A binder for this site on the holo-[acyl-carrier-protein] synthase of Lysinibacillus had to cover a patch of leucines and phenylalanines while accommodating the charged side chains around it. The starting design, a 71-residue minibinder, approached the site with two helices. All structures and binding outcomes reported here came from computation, and none was measured.

Target sequence: MIIGLGFDLIDLTRITQLLERNNSGLEKLFFTDLEREQFEKIKNMKRRIEWVAGRIAAKEAFVKAIGTGFAKNVGFQEIEIISNPLGKPEVKYLKPIELIFPAYHNVEFFLTITHSQLSAGAVVVIQGIPTIKE

Starting binder sequence: GLSEEEIEELFDIMDKLFDKLGNKFEEMKAEAKKLEGKSGEAFKEKVRDFATRSFRAVMALDSFIQELKNQ

Predicted complex (target, then binder):
């Protein structure tokens, strides 16, 4: 069953300004080490802007989908979004799932990221099966 | 409102803060890797929380400076 849904939009103009000012603090604070490794391979500035904005929107959408906000169990360093070999971004929660969904099993995350000239948007859907019998 | 030069100065201050917080996070992360056991894991959690709170704080500052720019 669907147990969570989140959506977020990020302004590309704002991200463009941050990246053009050569601000490495953004990537250090926001990305996991593995995400930074993927980001470092991207040389084109437009794609770098889209990558950063998309990941911010996706992690914000993930937090909204679980409904807890930025508590100690859920922060940007516990949410990891890596492109698979086909280039599709996939989201992982890096801590035990029972910390956020103790009443469910087979919890799955579905992520989509899209861009326009002005925005990056993301939707997260969370699916799970109740563990407790009626 | 504020001149373009004053707004640029505020963004320069924000950039320096981003860099300092990013560097501090990397230092704390490196120190956390040296620690073992339950106290080490507790410190690693605080280090990750620092990163998230720091990022949100600087993004809020960016939003505030953008508001001042548009006055």
């Amino acid at each position: 069953m669907i147990i969570g849904l989140g959506f977020d939009l990020i302004d590309l103009t704002r991200i463009t300004q941050l990246l053009e000012r050569n601000n490495s603090g953004l990537e250090k604070l926001f990305f996991t080490d593995l995400e930074r490794e993927q980001f470092e391979k991207i040389k084109n500035m437009k794609r770098r802007i889209e990558w950063v904005a998309g990941r911010i929107a996706a992690k914000e959408a993930f937090v909204k989908a679980i409904g807890t906000g930025f508590a100690k169990n859920v922060g940007f360093q516990e949410i990891e979004i890596i492109s698979n070999p086909l280039g599709k971004p996939e989201v992982k929660y890096l801590k035990p799932i029972e910390l956020i969904f103790p009443a469910y099993h087979n919890v799955e995350f579905f992520l989509t990221i899209t861009h326009s000239q002005l925005s990056a948007g993301a939707v997260v859907v969370i699916q799970g099966i109740p563990t407790i019998k009626e | 409102g504020l001149s373009e030069e004053e707004i640029e100065e505020l963004f320069d201050i924000m950039d320096k803060l981003f860099d300092k917080l990013g560097n501090k996070f990397e230092e704390m992360k490196a120190e956390a890797k040296k620690l073992e056991g339950k106290s080490g894991e507790a410190f690693k959690e605080k280090v990750r929380d620092f990163a998230t709170r720091s990022f949100r704080a600087v993004m809020a500052l960016d939003s505030f400076i953008q508001e001042l720019k548009n006055q």

The first variant, R56Y, was classified as strongly affinity-reducing by prediction. Binder Arg56, on helix 2, had lain against target Phe70 and Phe76 and formed a salt bridge with Glu60. Tyrosine offered neither the charge nor the flexibility of arginine, but the variant could not be placed reliably, so the cause remained uncertain.

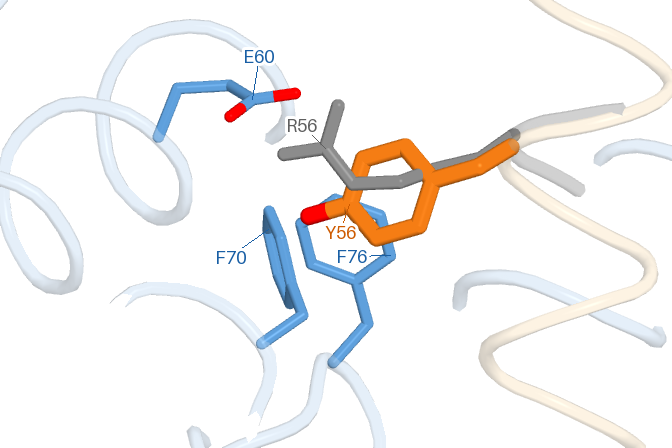
R56Y, overlaid on the earlier pose near target Glu60, Phe70 and Phe76, with the old side chain gray, the new one orange and target residues blue. Throughout, dashed lines are the polar contacts of just the one model drawn; the text follows the consensus of the predictions, so the two can differ.

Engineered together into the running best, F18S, D19R and R56L greatly loosened predicted binding. On binder helix 1, Phe18 had covered target Asn23, Gly25, Leu26 and Leu29, while Asp19 only grazed Ser24 and Gly25. The edits removed a large ring, reversed a charge and again replaced binder Arg56. No dependable complex emerged, and their effects could not be separated.

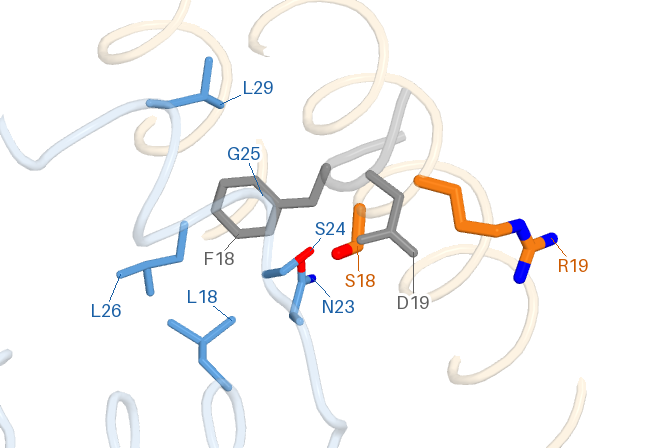
F18S and D19R, overlaid on the earlier pose near target Asn23, Ser24, Gly25, Leu26 and Leu29.

T52I appeared to hurt modelled binding badly. Binder Thr52, on helix 2, had nestled against target Phe70, Gly75 and Phe76 and hydrogen-bonded to the Phe76 backbone. Isoleucine is bulkier and lacks the hydroxyl, either of which could explain why no trustworthy pose was found.

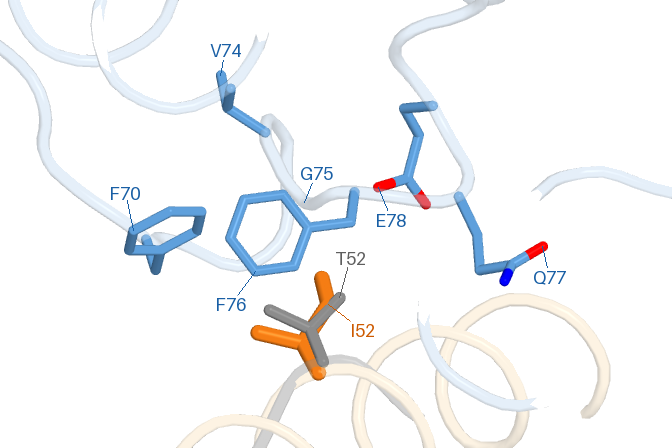
T52I, overlaid on the earlier pose near target Phe70, Gly75 and Phe76.

L21Y yielded a binder predicted to be much looser. Leu21, on binder helix 1, had only brushed target Leu29, and the variant's placement was unresolved. So marginal a contact did not explain the result, although a larger ring might have disturbed the binder's own packing.

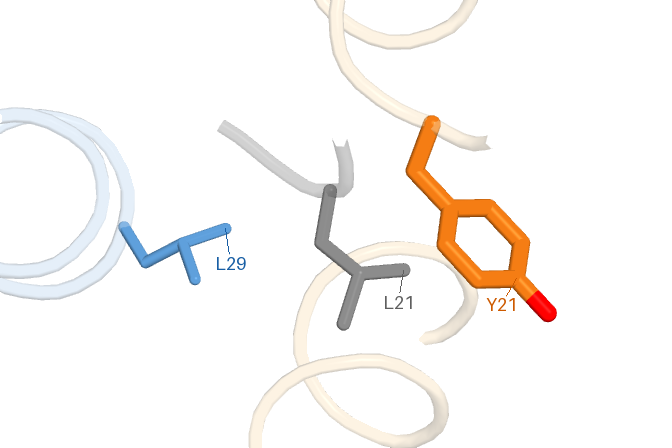
L21Y, overlaid on the earlier pose near target Leu29.

S63D was classified as affinity-enhancing in the model. On binder helix 2, the hydrogen bond from Ser63 to target Arg14 became a salt bridge from Asp63. Binder Asp62 already paired with that arginine, whose guanidinium can engage several acceptors, so the added carboxylate probably complemented it better than a hydroxyl. The edit was carried forward.

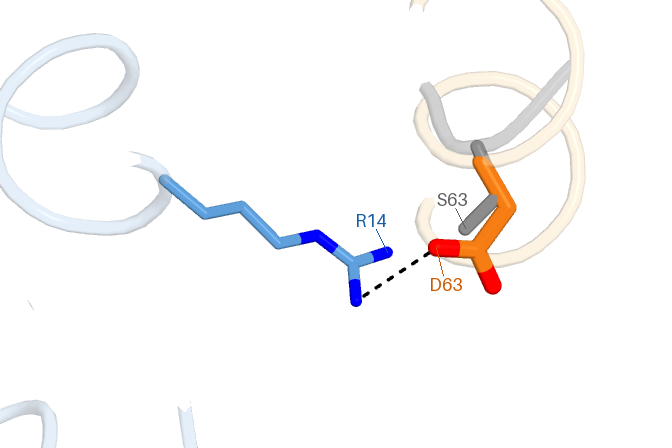
S63D beside target Arg14.

Introduced into the new running best, E45F, F55L and R56M sharply weakened predicted binding. All lay on binder helix 2. Glu45 had paired with target Lys72, Phe55 had rested among target Leu26, Leu29, Phe30, Ile56 and Phe76, and Arg56 had kept its original partners. Removing two charges and a central ring left no credible pose, and no single edit could be blamed.

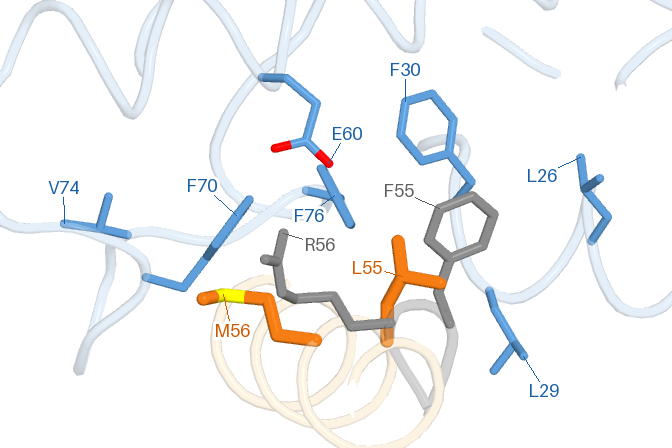
F55L and R56M, overlaid on the earlier pose near target Leu26, Leu29, Phe30, Glu60, Phe70 and Phe76.

F55Y seemed highly detrimental to computed binding. It added only a hydroxyl to the binder ring in that hydrophobic pocket, yet the complex could no longer be modelled with confidence. A polar group buried there would plausibly lack both room and a partner to repay the loss of water.

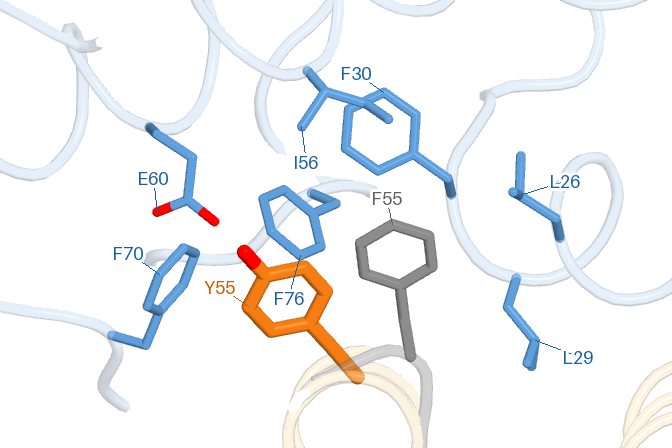
F55Y, overlaid on the earlier pose among target Leu26, Leu29, Phe30, Ile56 and Phe76.

R48N gave a binder expected to hold the target much more tightly. Arg48, on binder helix 2, had contacted target Gln77 and formed a salt bridge with Glu78, but lay close to the like-charged Lys95. Asn48 retained only the Gln77 contact, and binder Arg56 also lost its salt bridge to target Glu60. Relief from repulsion or crowding may have outweighed these losses. The edit was retained.

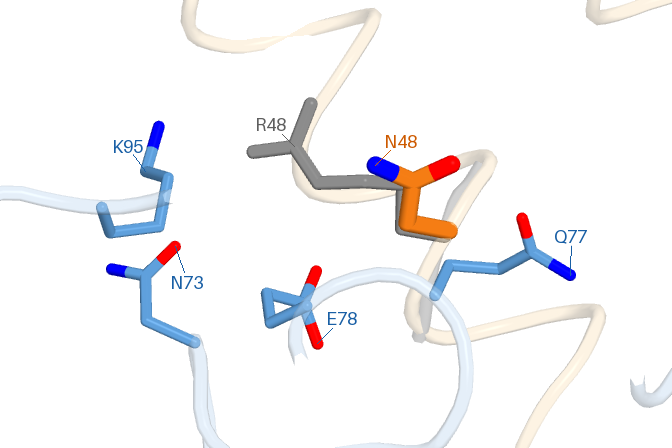
R48N near target Gln77, Glu78 and Lys95.

The combination of M14R, S39A and Q66N was predicted to be affinity-enhancing. On binder helix 1, Met14 had scarcely reached target Leu18, whereas the new arginine lay against it and hydrogen-bonded to Gln17, despite the nearby positive charge of target Arg21. Binder Phe11 shifted from target Arg21 to Gln17. On helix 2, position 39 made no persistent contact either way, and Asn66 gave up the hydrogen bond of Gln66 to target Gln17, merely skimming target Arg14. The new arginine was a plausible contributor but was never tested alone. All three edits were carried forward.

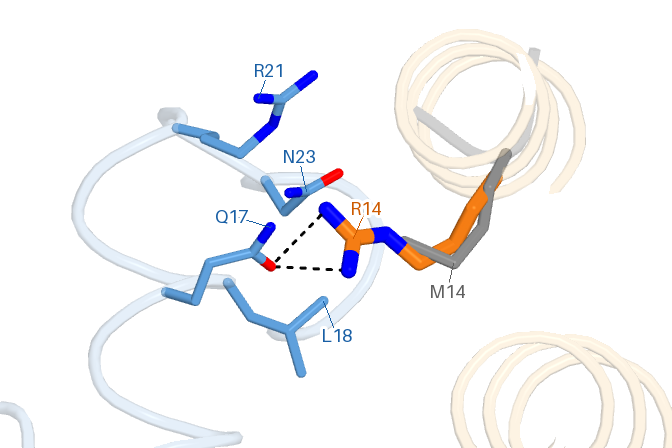
M14R near target Gln17, Leu18 and Arg21.

Placed in the running best, M59Q loosened predicted binding. Met59, on binder helix 2, had packed against target Leu18 and shared a backbone-mediated hydrogen bond with target Arg14, whereas Gln59 hardly reached Arg14 or Glu60. Binder Phe18 also lost contact with target Asn23. The return of the Arg56 salt bridge and a closer approach of binder Asn66 to target Arg14 did not compensate, suggesting that position 59 suited a nonpolar chain.

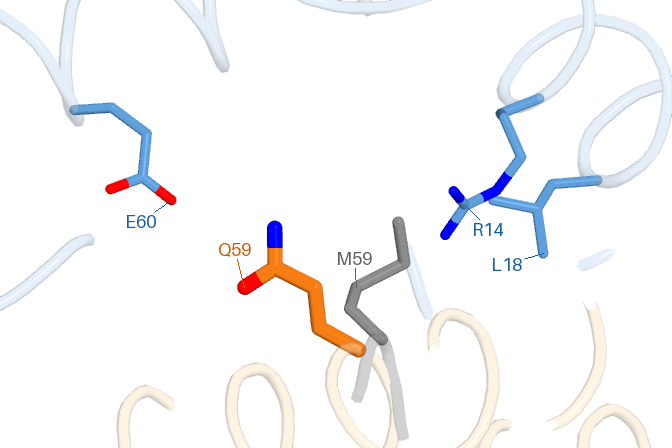
M59Q near target Arg14, Leu18 and Glu60.

Together, F11R, G22E and E45K appeared to impair modelled binding severely. Binder Arg11 kept the contact of Phe11 with target Gln17. Where binder Gly22 had made little contact, Glu22 hydrogen-bonded to target Ser24 and the Gly25 backbone and paired with Lys28. Binder Lys45 traded a salt bridge with target Lys95 for one with Glu78 and a hydrogen bond to the Asn73 backbone. However, binder Asn23 and Glu26 both released target Lys28, and Glu26 lost target Arg36. The new polar contacts may have come at the expense of established ones, though no edit was isolated.

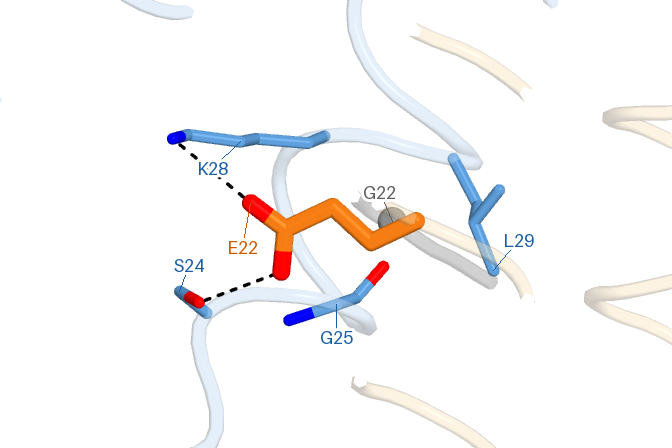
G22E near target Ser24, Gly25, Lys28 and Leu29.

K29N, N48Y and N66I, applied together, produced a far looser predicted binder. Lys29, on binder helix 1, had formed a salt bridge with target Asp33 while lying near Arg36. Binder Asn48 had touched target Gln77, and Asn66 had been peripheral. Loss of the charge pair or renewed bulk at position 48 might have mattered, but without a reliable pose the cause was undetermined.

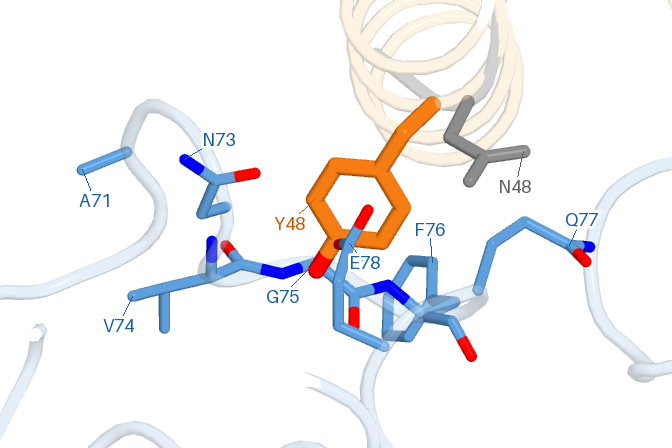
N48Y, overlaid on the earlier pose near target Gly75, Phe76, Gln77 and Glu78.

The variant with D12L, F18H and F55Y was computed to be strongly affinity-reducing. Binder Leu12 forfeited the salt bridge of Asp12 with target Arg21. Binder His18 hydrogen-bonded to the target Leu26 backbone but lost the contacts of Phe18 with Leu18, Asn23 and Leu29, while binder Tyr55 withdrew from target Leu29 and Ile56. Binder Arg14 also lost its hydrogen bond to target Gln17. The result agreed with the earlier test of F55Y alone, without showing each edit's share.

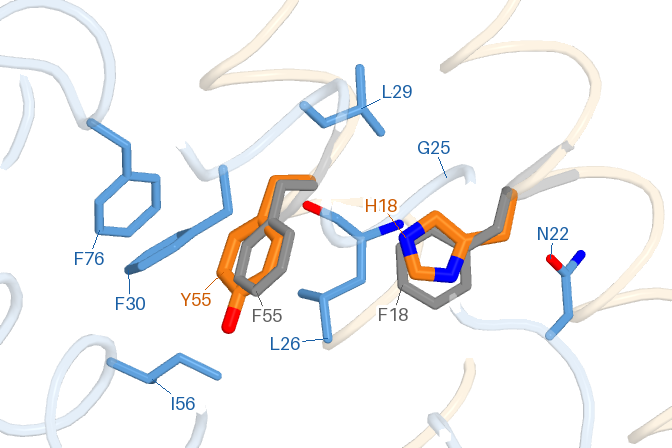
F55Y and F18H near target Gly25, Leu26, Leu29, Phe30, Ile56 and Phe76.

Engineered into the running best, K33R left predicted binding essentially unchanged. Lys33, on binder helix 1, had been almost out of reach of target Asp33, and the arginine formed a salt bridge with it. An ion pair at the rim may gain little over solvation by water. The edit was not kept.

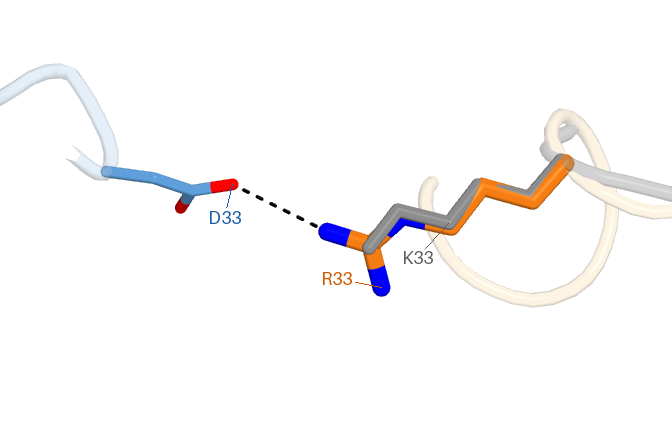
K33R beside target Asp33.

F18H alone seemed to damage computed binding substantially. Binder His18 stayed against target Asn23, Gly25 and Leu26 and added hydrogen bonds to Asn23 and the Leu26 backbone, while binder Asp19 gained one to target Ser24. The smaller, more polar ring nevertheless lost target Leu18 and Leu29, implying that hydrophobic coverage was worth more here than hydrogen bonding.

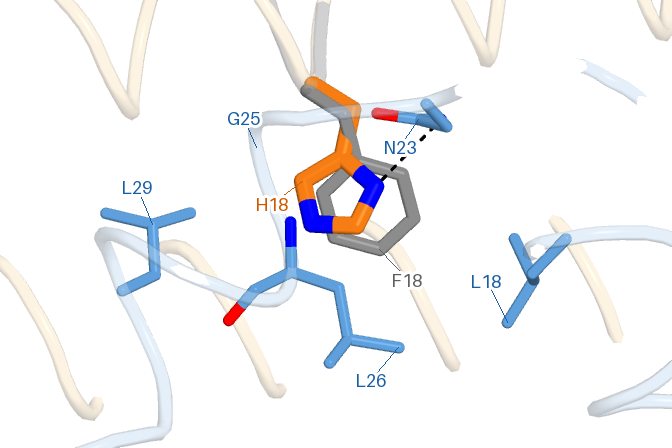
F18H among target Leu18, Asn23, Gly25, Leu26 and Leu29.

G22S yielded a binder roughly equivalent to the running best in predicted affinity. Ser22, on binder helix 1, settled against target Gly25, Lys28 and Leu29, which glycine had only grazed. Binder Asn23 and Glu26 lost their contacts with target Lys28, so gains and losses may have cancelled. The edit was not adopted.

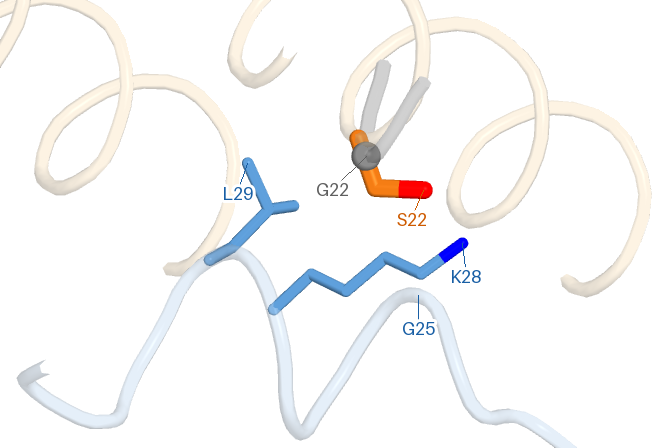
G22S near target Gly25, Lys28 and Leu29.

The best design overall carried M14R, S39A, R48N, S63D and Q66N. Its interface was modelled with confidence, and its predicted binding was far better than that of the start.

Final binder sequence: GLSEEEIEELFDIRDKLFDKLGNKFEEMKAEAKKLEGKAGEAFKEKVNDFATRSFRAVMALDDFINELKNQ

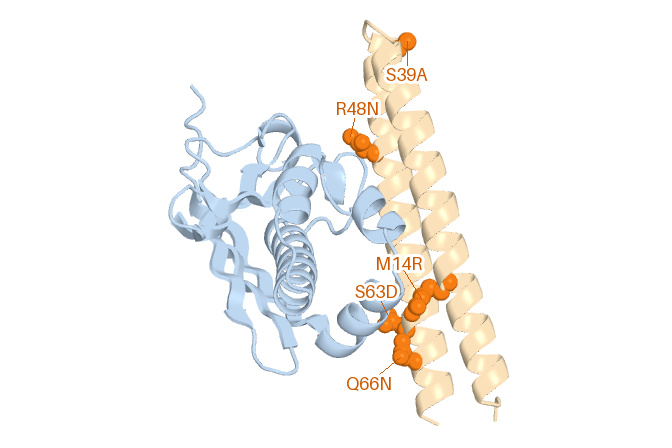
The final complex, with the target pale blue, the binder pale orange and side chains that differ from the start shown as orange spheres.

The predictions favored a hydrophobic center built on binder Phe18 and Phe55, covering the target surface around Leu26, Leu29, Phe30 and Phe76, with Met59 against target Leu18. They supported keeping binder Thr52 at the target Phe76 backbone and Arg56 along target Phe70 and Phe76, although the Arg56 salt bridge appeared dispensable. At the rim, they favored aspartate at binder position 63 facing target Arg14, and small, neutral asparagine over arginine at position 48 beside target Gln77. Binder Arg14 near target Gln17 and Leu18 was supported only as part of a combined change. Acidic binder residues facing target Arg21, Arg36 and Lys95 remained in place but were not tested singly.

The predictions disfavored more polar replacements at binder positions 18, 55 and 59, isoleucine at 52, and tyrosine at 21 or 56. Extra contacts from binder positions 22 and 33 brought no predicted benefit, and added hydrogen bonds did not make up for lost hydrophobic packing.